Designing a minibinder against a putative single-stranded DNA-binding protein

An exposed β-strand poses a particular chemical problem. Its backbone offers hydrogen bonds to almost any partner strand, so recognition also depends on fitting the surrounding side chains, here a mixture of aromatic, aliphatic and charged groups. The target is a putative single-stranded DNA-binding protein from a viral metagenome. All structures and effects below come from comparing computed models of the complex, and none is measured.

Target sequence: MPSLNKWEIIGHLGSEPEMRFTPSGAPVTSFNIATNYGYGERKETVWARVTCWNKQAEFANQYGSKGSLARVEGEARMTSYENKEGETRYNLELTAREVMFLDKRKQEETTEDEGEF

Starting binder sequence: GLSELEKLEEEIRELIKLAREEGIEVERSLDPSDDGTSYYLEITFEDENGNRYSFFMDDISAEGLAEAYREAIKLFKRVLEEARR

Predicted starting complex, target first:
Amino acid sequence: MPSLNKWEIIGHLGSEPEMRFTPSGAPVTSFNIATNYGYGERKETVWARVTCWNKQAEFANQYGSKGSLARVEGEARMTSYENKEGETRYNLELTAREVMFLDKRKQEETTEDEGEF
Amino acid sequence: GLSELEKLEEEIRELIKLAREEGIEVERSLDPSDDGTSYYLEITFEDENGNRYSFFMDDISAEGLAEAYREAIKLFKRVLEEARR
Repeated sequence: MPSLNKWEIIGHLGSEPEMRFTPSGAPVTSFNIATNYGYGERKETVWARVTCWNKQAEFANQYGSKGSLARVEGEARMTSYENKEGETRYNLELTAREVMFLDKRKQEETTEDEGEF
Repeated sequence: GLSELEKLEEEIRELIKLAREEGIEVERSLDPSDDGTSYYLEITFEDENGNRYSFFMDDISAEGLAEAYREAIKLFKRVLEEARR
């Protein structure tokens, strides 16, 4: 029986990519991405945790940045945990197959010359 | 005749040439996975204004290479359109 688990989102990174290694030595990079669900006044921000493996982990760590616009496609999974109040909370997790980052050039170097640091 | 994959590779090379004529730096690689069962495709673009587009597609089977190239071609065309604005 064939199956398909494919979820595609476009959103912005809410965190810097963080690369780590599993006990077996495989590189993995993760980041949070914020996207929208719904339209108009019913629009809600939806957060997903994106996981990238192996060569893609190196790619995401190199090219992703907090605030980057990204398109991610991959397999979706729901995980859960209980908070301190005993309430079940859910995490949306996305294991990436395709990752695209778009970094627009900022034009604000002159404002930093005003000695704000 | 050229196979479909060969035609798609040729189209990608022509798009890279066009991108470079527009001042866009392009890096592209297609490599097998360590165990040889799949491929991964990486493409980066950087225009002369410093805008950067970075794309990575993983887990491409040999049978899926043509589809991966078609997606890459769509990306190249979109980047070229954005650069001309």

The third strand of this 85-residue binder pairs with the target: binder residues Arg52, Ser54, Phe56 and Asp58 make backbone hydrogen bonds to target Asp103, Phe101, Val99 and Arg97, respectively. Alongside, a target helix presents Lys55, Gln56, Phe59 and Tyr63. Substitutions always refer to the binder, and each candidate is made from and compared with the parent, meaning the best design so far.

1. F55I, set against the parent, is predicted to bind worse. Binder Phe55 rests against target Met100, but with isoleucine the complex cannot be modelled reliably. A short, β-branched side chain plausibly covers the methionine less well than a broad ring does. The starting design remains the parent.

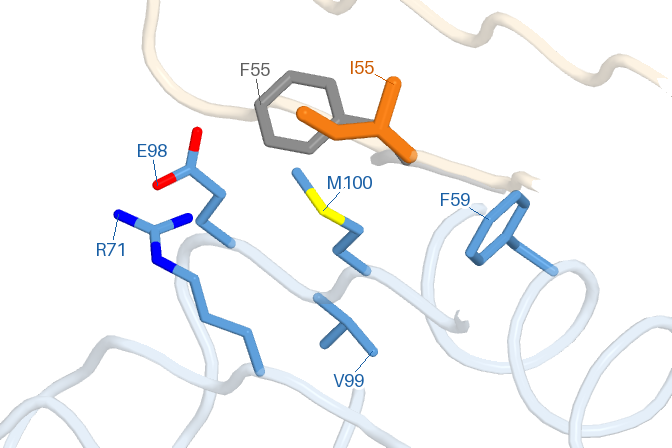
F55I near target Glu98 and Met100, with the old side chain in gray, the new one in orange and target residues in blue. In every panel, a dashed line is a polar contact in that particular model; some don't hold up in repeat predictions, and the text doesn't count them.

2. Candidate Y40V/R52E behaves in the model as a weaker binder. In the parent, Tyr40 lies against target Lys55, while Arg52 touches target Tyr63 and forms a salt bridge with target Asp103. The candidate has no dependable placement. Either shrinking the tyrosine or reversing the charge could be responsible, and neither change is kept.

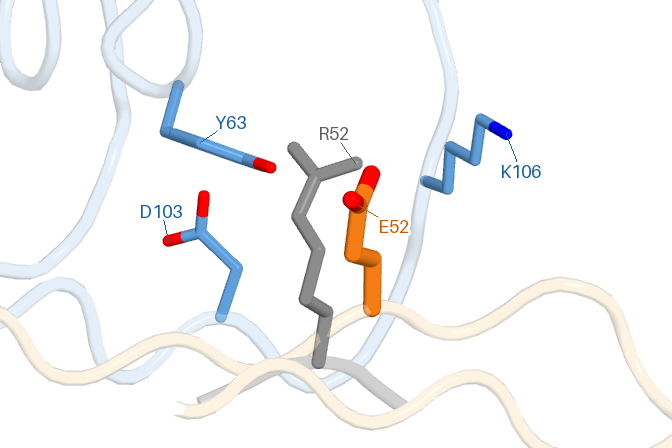
R52E with target Tyr63, Asp103 and Lys106.

3. For N51E, the predicted verdict is a loss. Binder Asn51 sits against target Lys104 and hydrogen-bonds to the backbone of target Arg105. Glutamate is longer, charged and lacks the amide's hydrogen-bond donor, any of which might matter, but its position is too uncertain to tell. Asn51 stays.

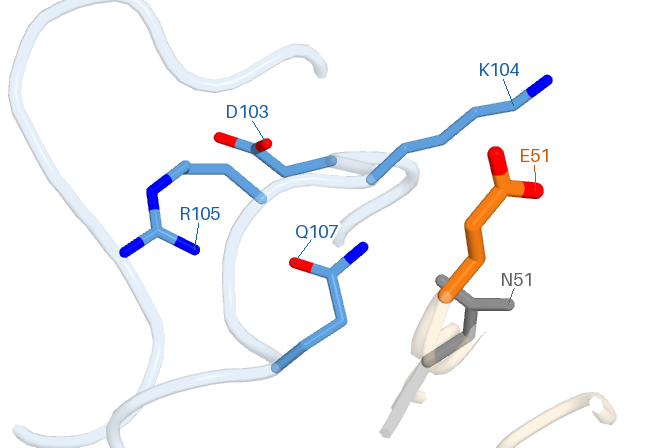
N51E beside target Asp103, Lys104 and Arg105.

4. Compared with the parent, L75F gives poorer predicted binding. Leu75 reaches from the binder's second helix to target Met100, which binder Phe55 also touches. No trustworthy complex emerges, so we can only infer that a rigid, bulkier ring fits this shared space badly. The substitution is dropped.

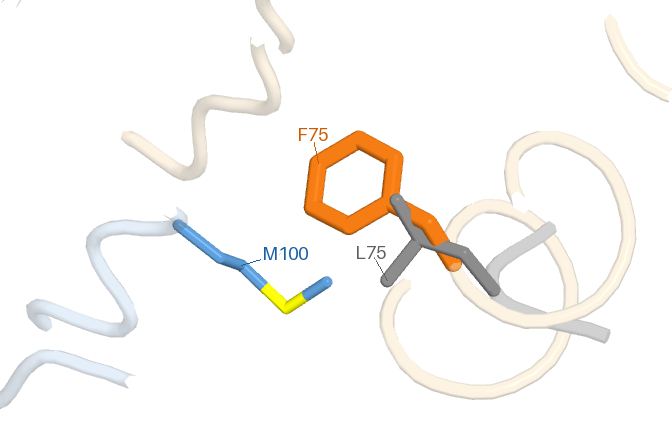
L75F next to target Met100.

5. Candidate E42D/N51D/M57V is modelled as a compromised binder. The parent's Glu42, Asn51 and Met57 contact target Phe59, Lys104 and Glu98, respectively. The substitutions shorten positions 42 and 57 and make position 51 acidic. With simultaneous changes and no convincing bound arrangement, the cause cannot be assigned, and the parent stands.

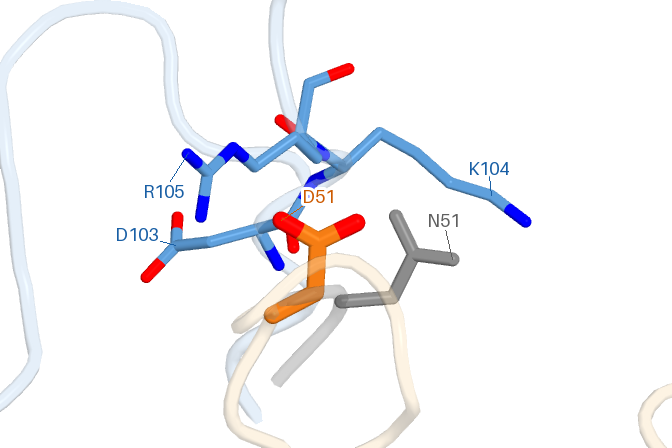
N51D, laid onto the earlier design's pose, with target Asp103, Lys104 and Arg105.

6. The computed verdict on S54A/F56M/G64R is a gain. Like the serine before it, binder Ala54 meets target Phe59 and Tyr63. Binder Met56 takes over the phenylalanine's contacts with target Lys55, Gln56 and Phe59, and the backbone pairing persists. Loop position 64 has no lasting contact before or after.

The unchanged contacts do not explain the gain. Alanine may suit aromatic neighbours better than a hydroxyl does, but no substitution is tested alone. All three pass into the new parent.

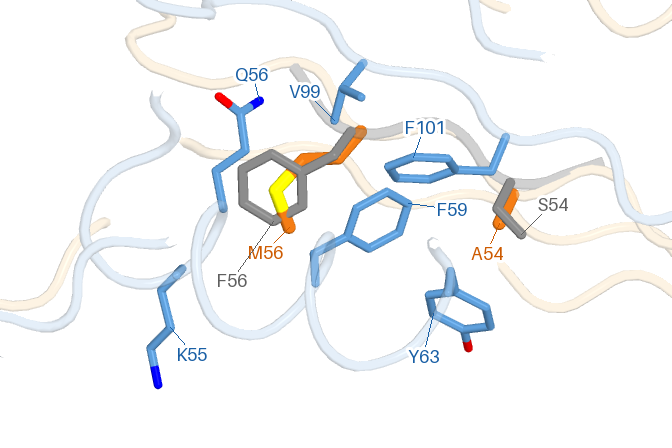
S54A and F56M among target Lys55, Gln56, Phe59, Tyr63, Val99 and Phe101.

7. L75M/E82N is predicted to be about equivalent to its parent. On the binder's second helix, Met75 keeps leucine's contact with target Met100, suggesting that a flexible chain fits where the ring may not. Position 82, previously without a regular partner, now hydrogen-bonds to the backbone of target Glu116, and binder Glu71 gains a salt bridge to target Arg71. These additions bring no clear net benefit, so the parent is retained.

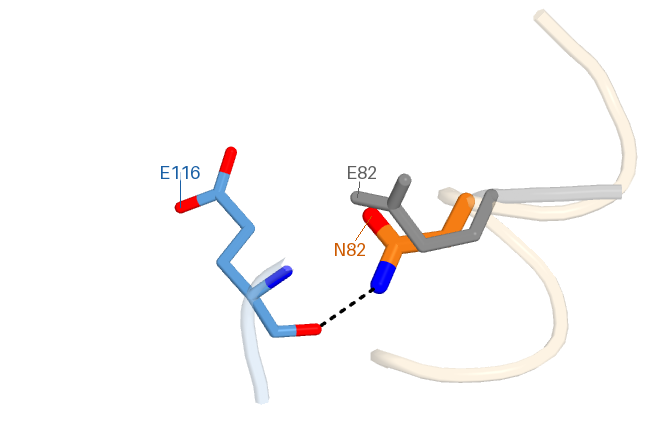
E82N with target Glu116.

8. Candidate R52E behaves as a far weaker binder in the prediction. Here the charge reversal stands alone: an arginine that touches target Tyr63 and pairs with target Asp103 becomes an acid. The model finds no reliable way to seat the binder, and trading attraction to Asp103 for repulsion is a likely reason. Arg52 stays.

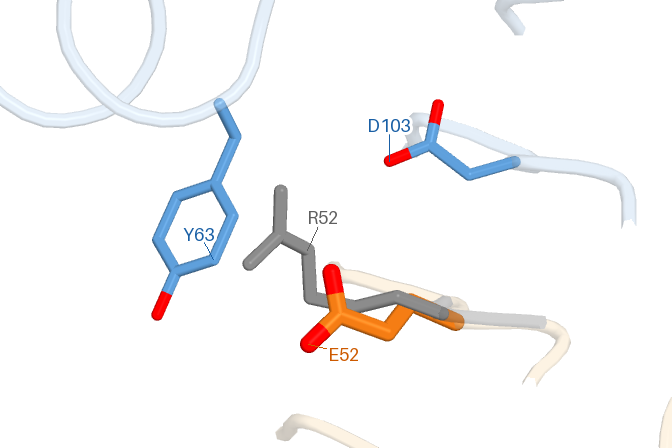
R52E beside target Tyr63 and Asp103.

9. For D34G/R52W, the predicted result is a large loss. Binder Asp34, in a loop, only grazes target Lys55, whereas Arg52 holds the salt bridge to target Asp103. The candidate's bound geometry is unresolved. Tryptophan offers surface but no positive charge, which makes it the natural suspect, although glycine could also loosen the loop. Both are discarded.

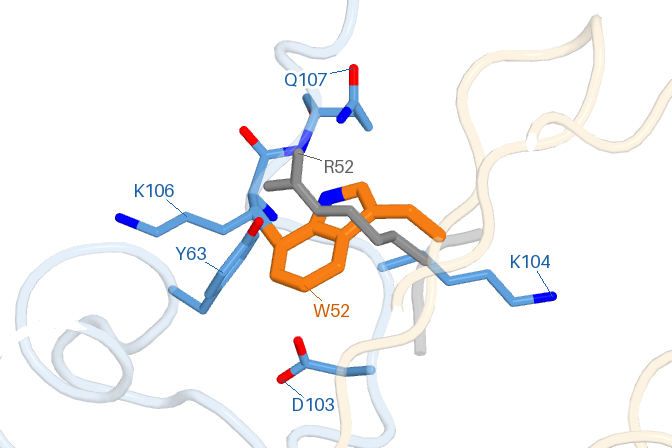
R52W near target Tyr63, Asp103 and Lys104.

10. Relative to the parent, F55K is computed to bind worse. The binder's new lysine still touches target Met100 and forms a salt bridge with target Glu98, but it also approaches the positive target Arg71. Elsewhere, binder Asp31 pairs with target Lys55, and binder Asn49 and Met56 gain backbone hydrogen bonds to target Arg105 and Gln56. Taken with F55I, this suggests that aromatic packing is worth more here than added polar contacts. Phe55 is kept.

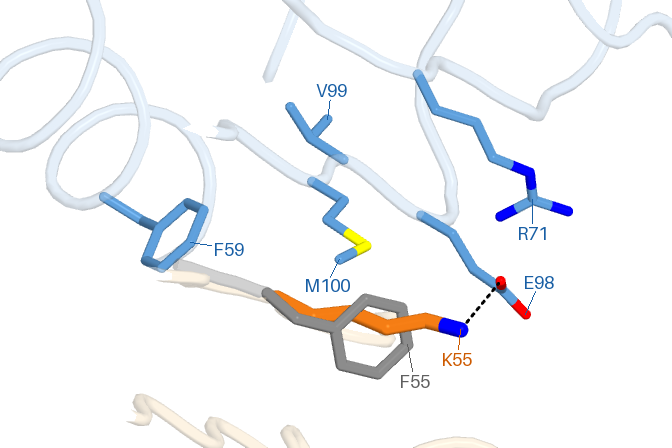
F55K with target Arg71, Glu98 and Met100.

11. Candidate Y53W emerges as an improved binder in the model. Tyr53, on the binder's pairing strand, lies against target Met100 and Leu102, and tryptophan keeps the same partners. Its larger ring system probably covers this nonpolar patch more fully. This candidate becomes the parent.

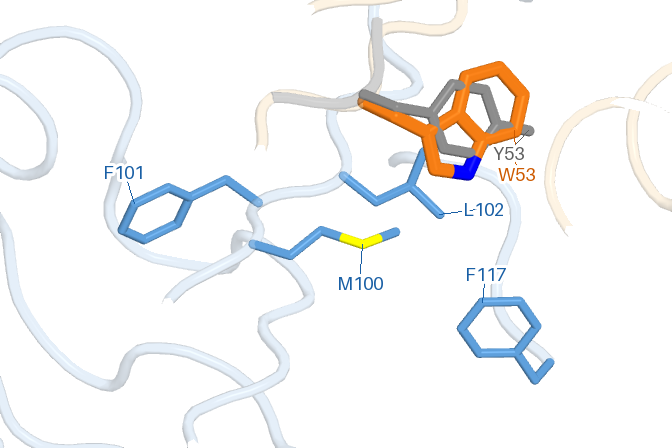
Y53W beside target Met100, Phe101, Leu102 and Phe117.

12. The predicted verdict on D58A/K74E is a large gain. Binder Ala58 keeps the backbone hydrogen bond to target Arg97 and newly nestles against target Gln56. Binder Met56 gains a backbone hydrogen bond to that glutamine while losing contact with target Lys55. Position 74, on the second helix, has no persistent target contact in either form.

Removing a carboxylate, which is costly to strip of water, may let the strand settle closer, though an indirect contribution from K74E cannot be excluded. Both substitutions are carried forward.

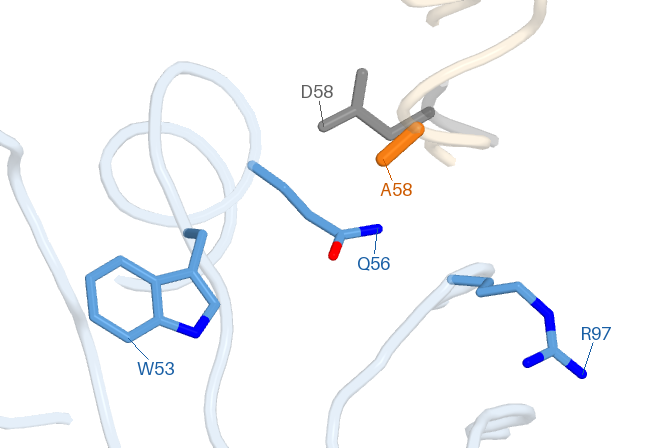
D58A with target Trp53, Gln56 and Arg97.

13. N51E, made on this parent, is predicted to bind worse. Binder Glu51 preserves asparagine's contact with target Lys104, adds a salt bridge to it and also touches target Leu102. These apparently favorable contacts do not account for the loss. An exposed salt bridge may fail to repay the cost of placing an acid here, consistent with the earlier acidic candidates at this position. The parent is unchanged.

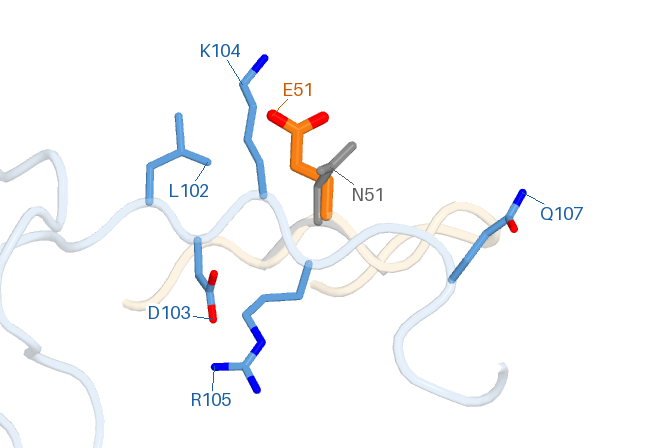
N51E near target Leu102, Asp103, Lys104 and Arg105.

14. Candidate Y39W behaves, by prediction, much like the parent. Position 39 lies on the binder's second strand, and neither ring engages the target consistently. Extra aromatic surface presumably achieves little when it has nothing to cover. Tyr39 is retained.

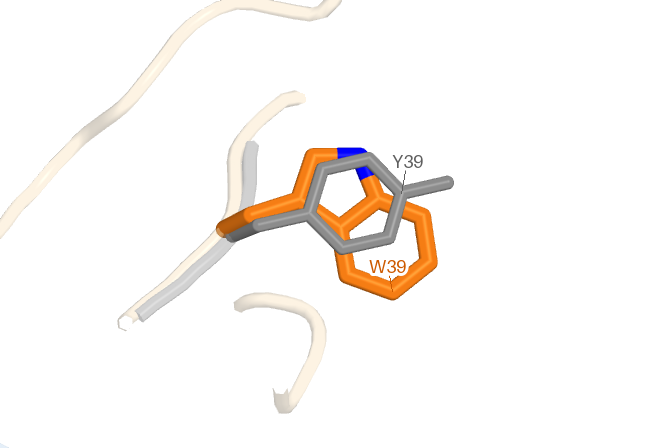
Y39W, with no target residue close enough to be drawn.

15. For R52E on the current parent, the computed verdict is a loss. Binder Glu52 still touches target Tyr63 and keeps the backbone hydrogen bond to target Asp103, but the salt bridge gives way to neighbouring negative charges. Binder Met56 also regains contact with target Lys55. Since packing and pairing survive, charge is the most likely explanation. The parent keeps its arginine.

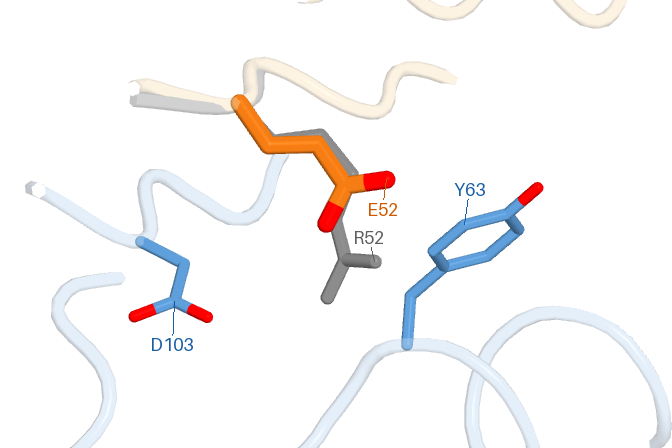
R52E with target Tyr63 and Asp103.

16. Against the parent, R52E/R78Y comes out far worse in predicted binding. Binder residue 52 leaves target Tyr63 and Asp103, making a backbone hydrogen bond and a salt bridge with target Arg105 instead. On the second helix, where Arg78 has no stable partner, Tyr78 lies against target Leu102 and hydrogen-bonds to its backbone. Target Lys55 gains a salt bridge from binder Asp31 and contact with binder Met56. The new interactions apparently cannot make up for the disturbed end of the strand, and the candidate is set aside.

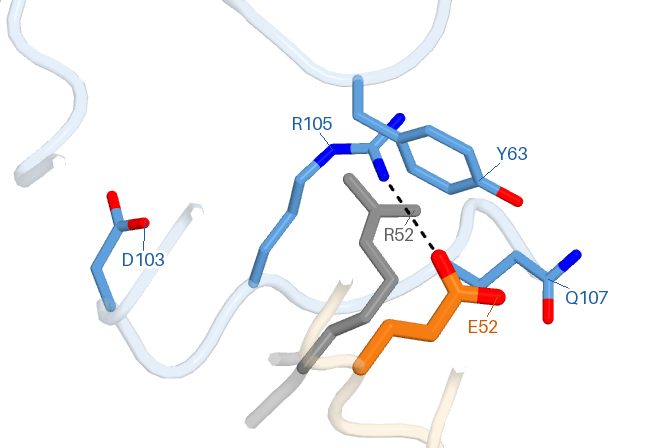
R52E among target Tyr63, Asp103, Arg105 and Gln107.

The best design overall is candidate 12, which carries Y53W/S54A/F56M/D58A/G64R/K74E. Its interface is modelled with confidence, and it is predicted to bind far better than the starting design.

Final binder sequence: GLSELEKLEEEIRELIKLAREEGIEVERSLDPSDDGTSYYLEITFEDENGNRWAFMMADISAERLAEAYREAIELFKRVLEEARR

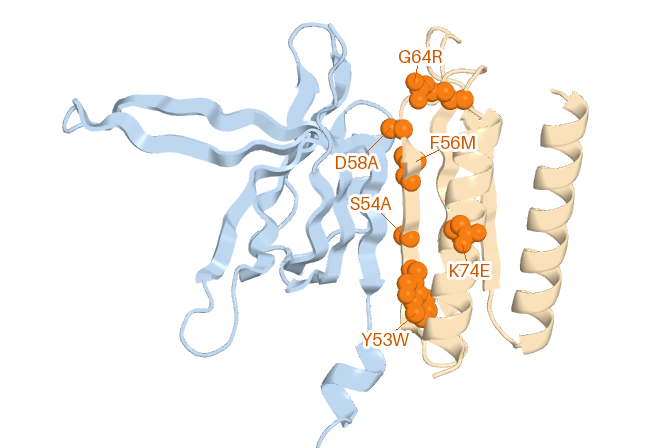
The whole final complex, with the target in pale blue, the binder in pale orange and side chains that differ from the start as orange spheres.

For this target, the predictions favor a binder strand, residues 52 to 58, whose backbone pairs with the target from Asp103 to Arg97. Position 52 wants arginine, lying against target Tyr63 and answering the charge of target Asp103. Along the same face, the favored set is nonpolar: Ala54 against target Phe59 and Tyr63, Met56 against target Gln56 and Phe59, and Ala58 against target Gln56. These three arrive in combined substitutions, so their individual shares are unknown. Binder Tyr40, Glu42 and Thr44 support them along the target helix.

On the other face, the predictions favor broad aromatic rings, with Trp53 on target Leu102 and Phe55 on target Met100. An aliphatic residue at binder position 75 completes this patch, and neutral asparagine is preferred to an acid at position 51.

The models disfavor glutamate at binder position 52, and probably tryptophan there too, along with isoleucine or lysine at 55 and phenylalanine at 75. They also caution against choosing a substitution just because it adds a salt bridge, since several candidates gain one and are still expected to bind no better, or worse.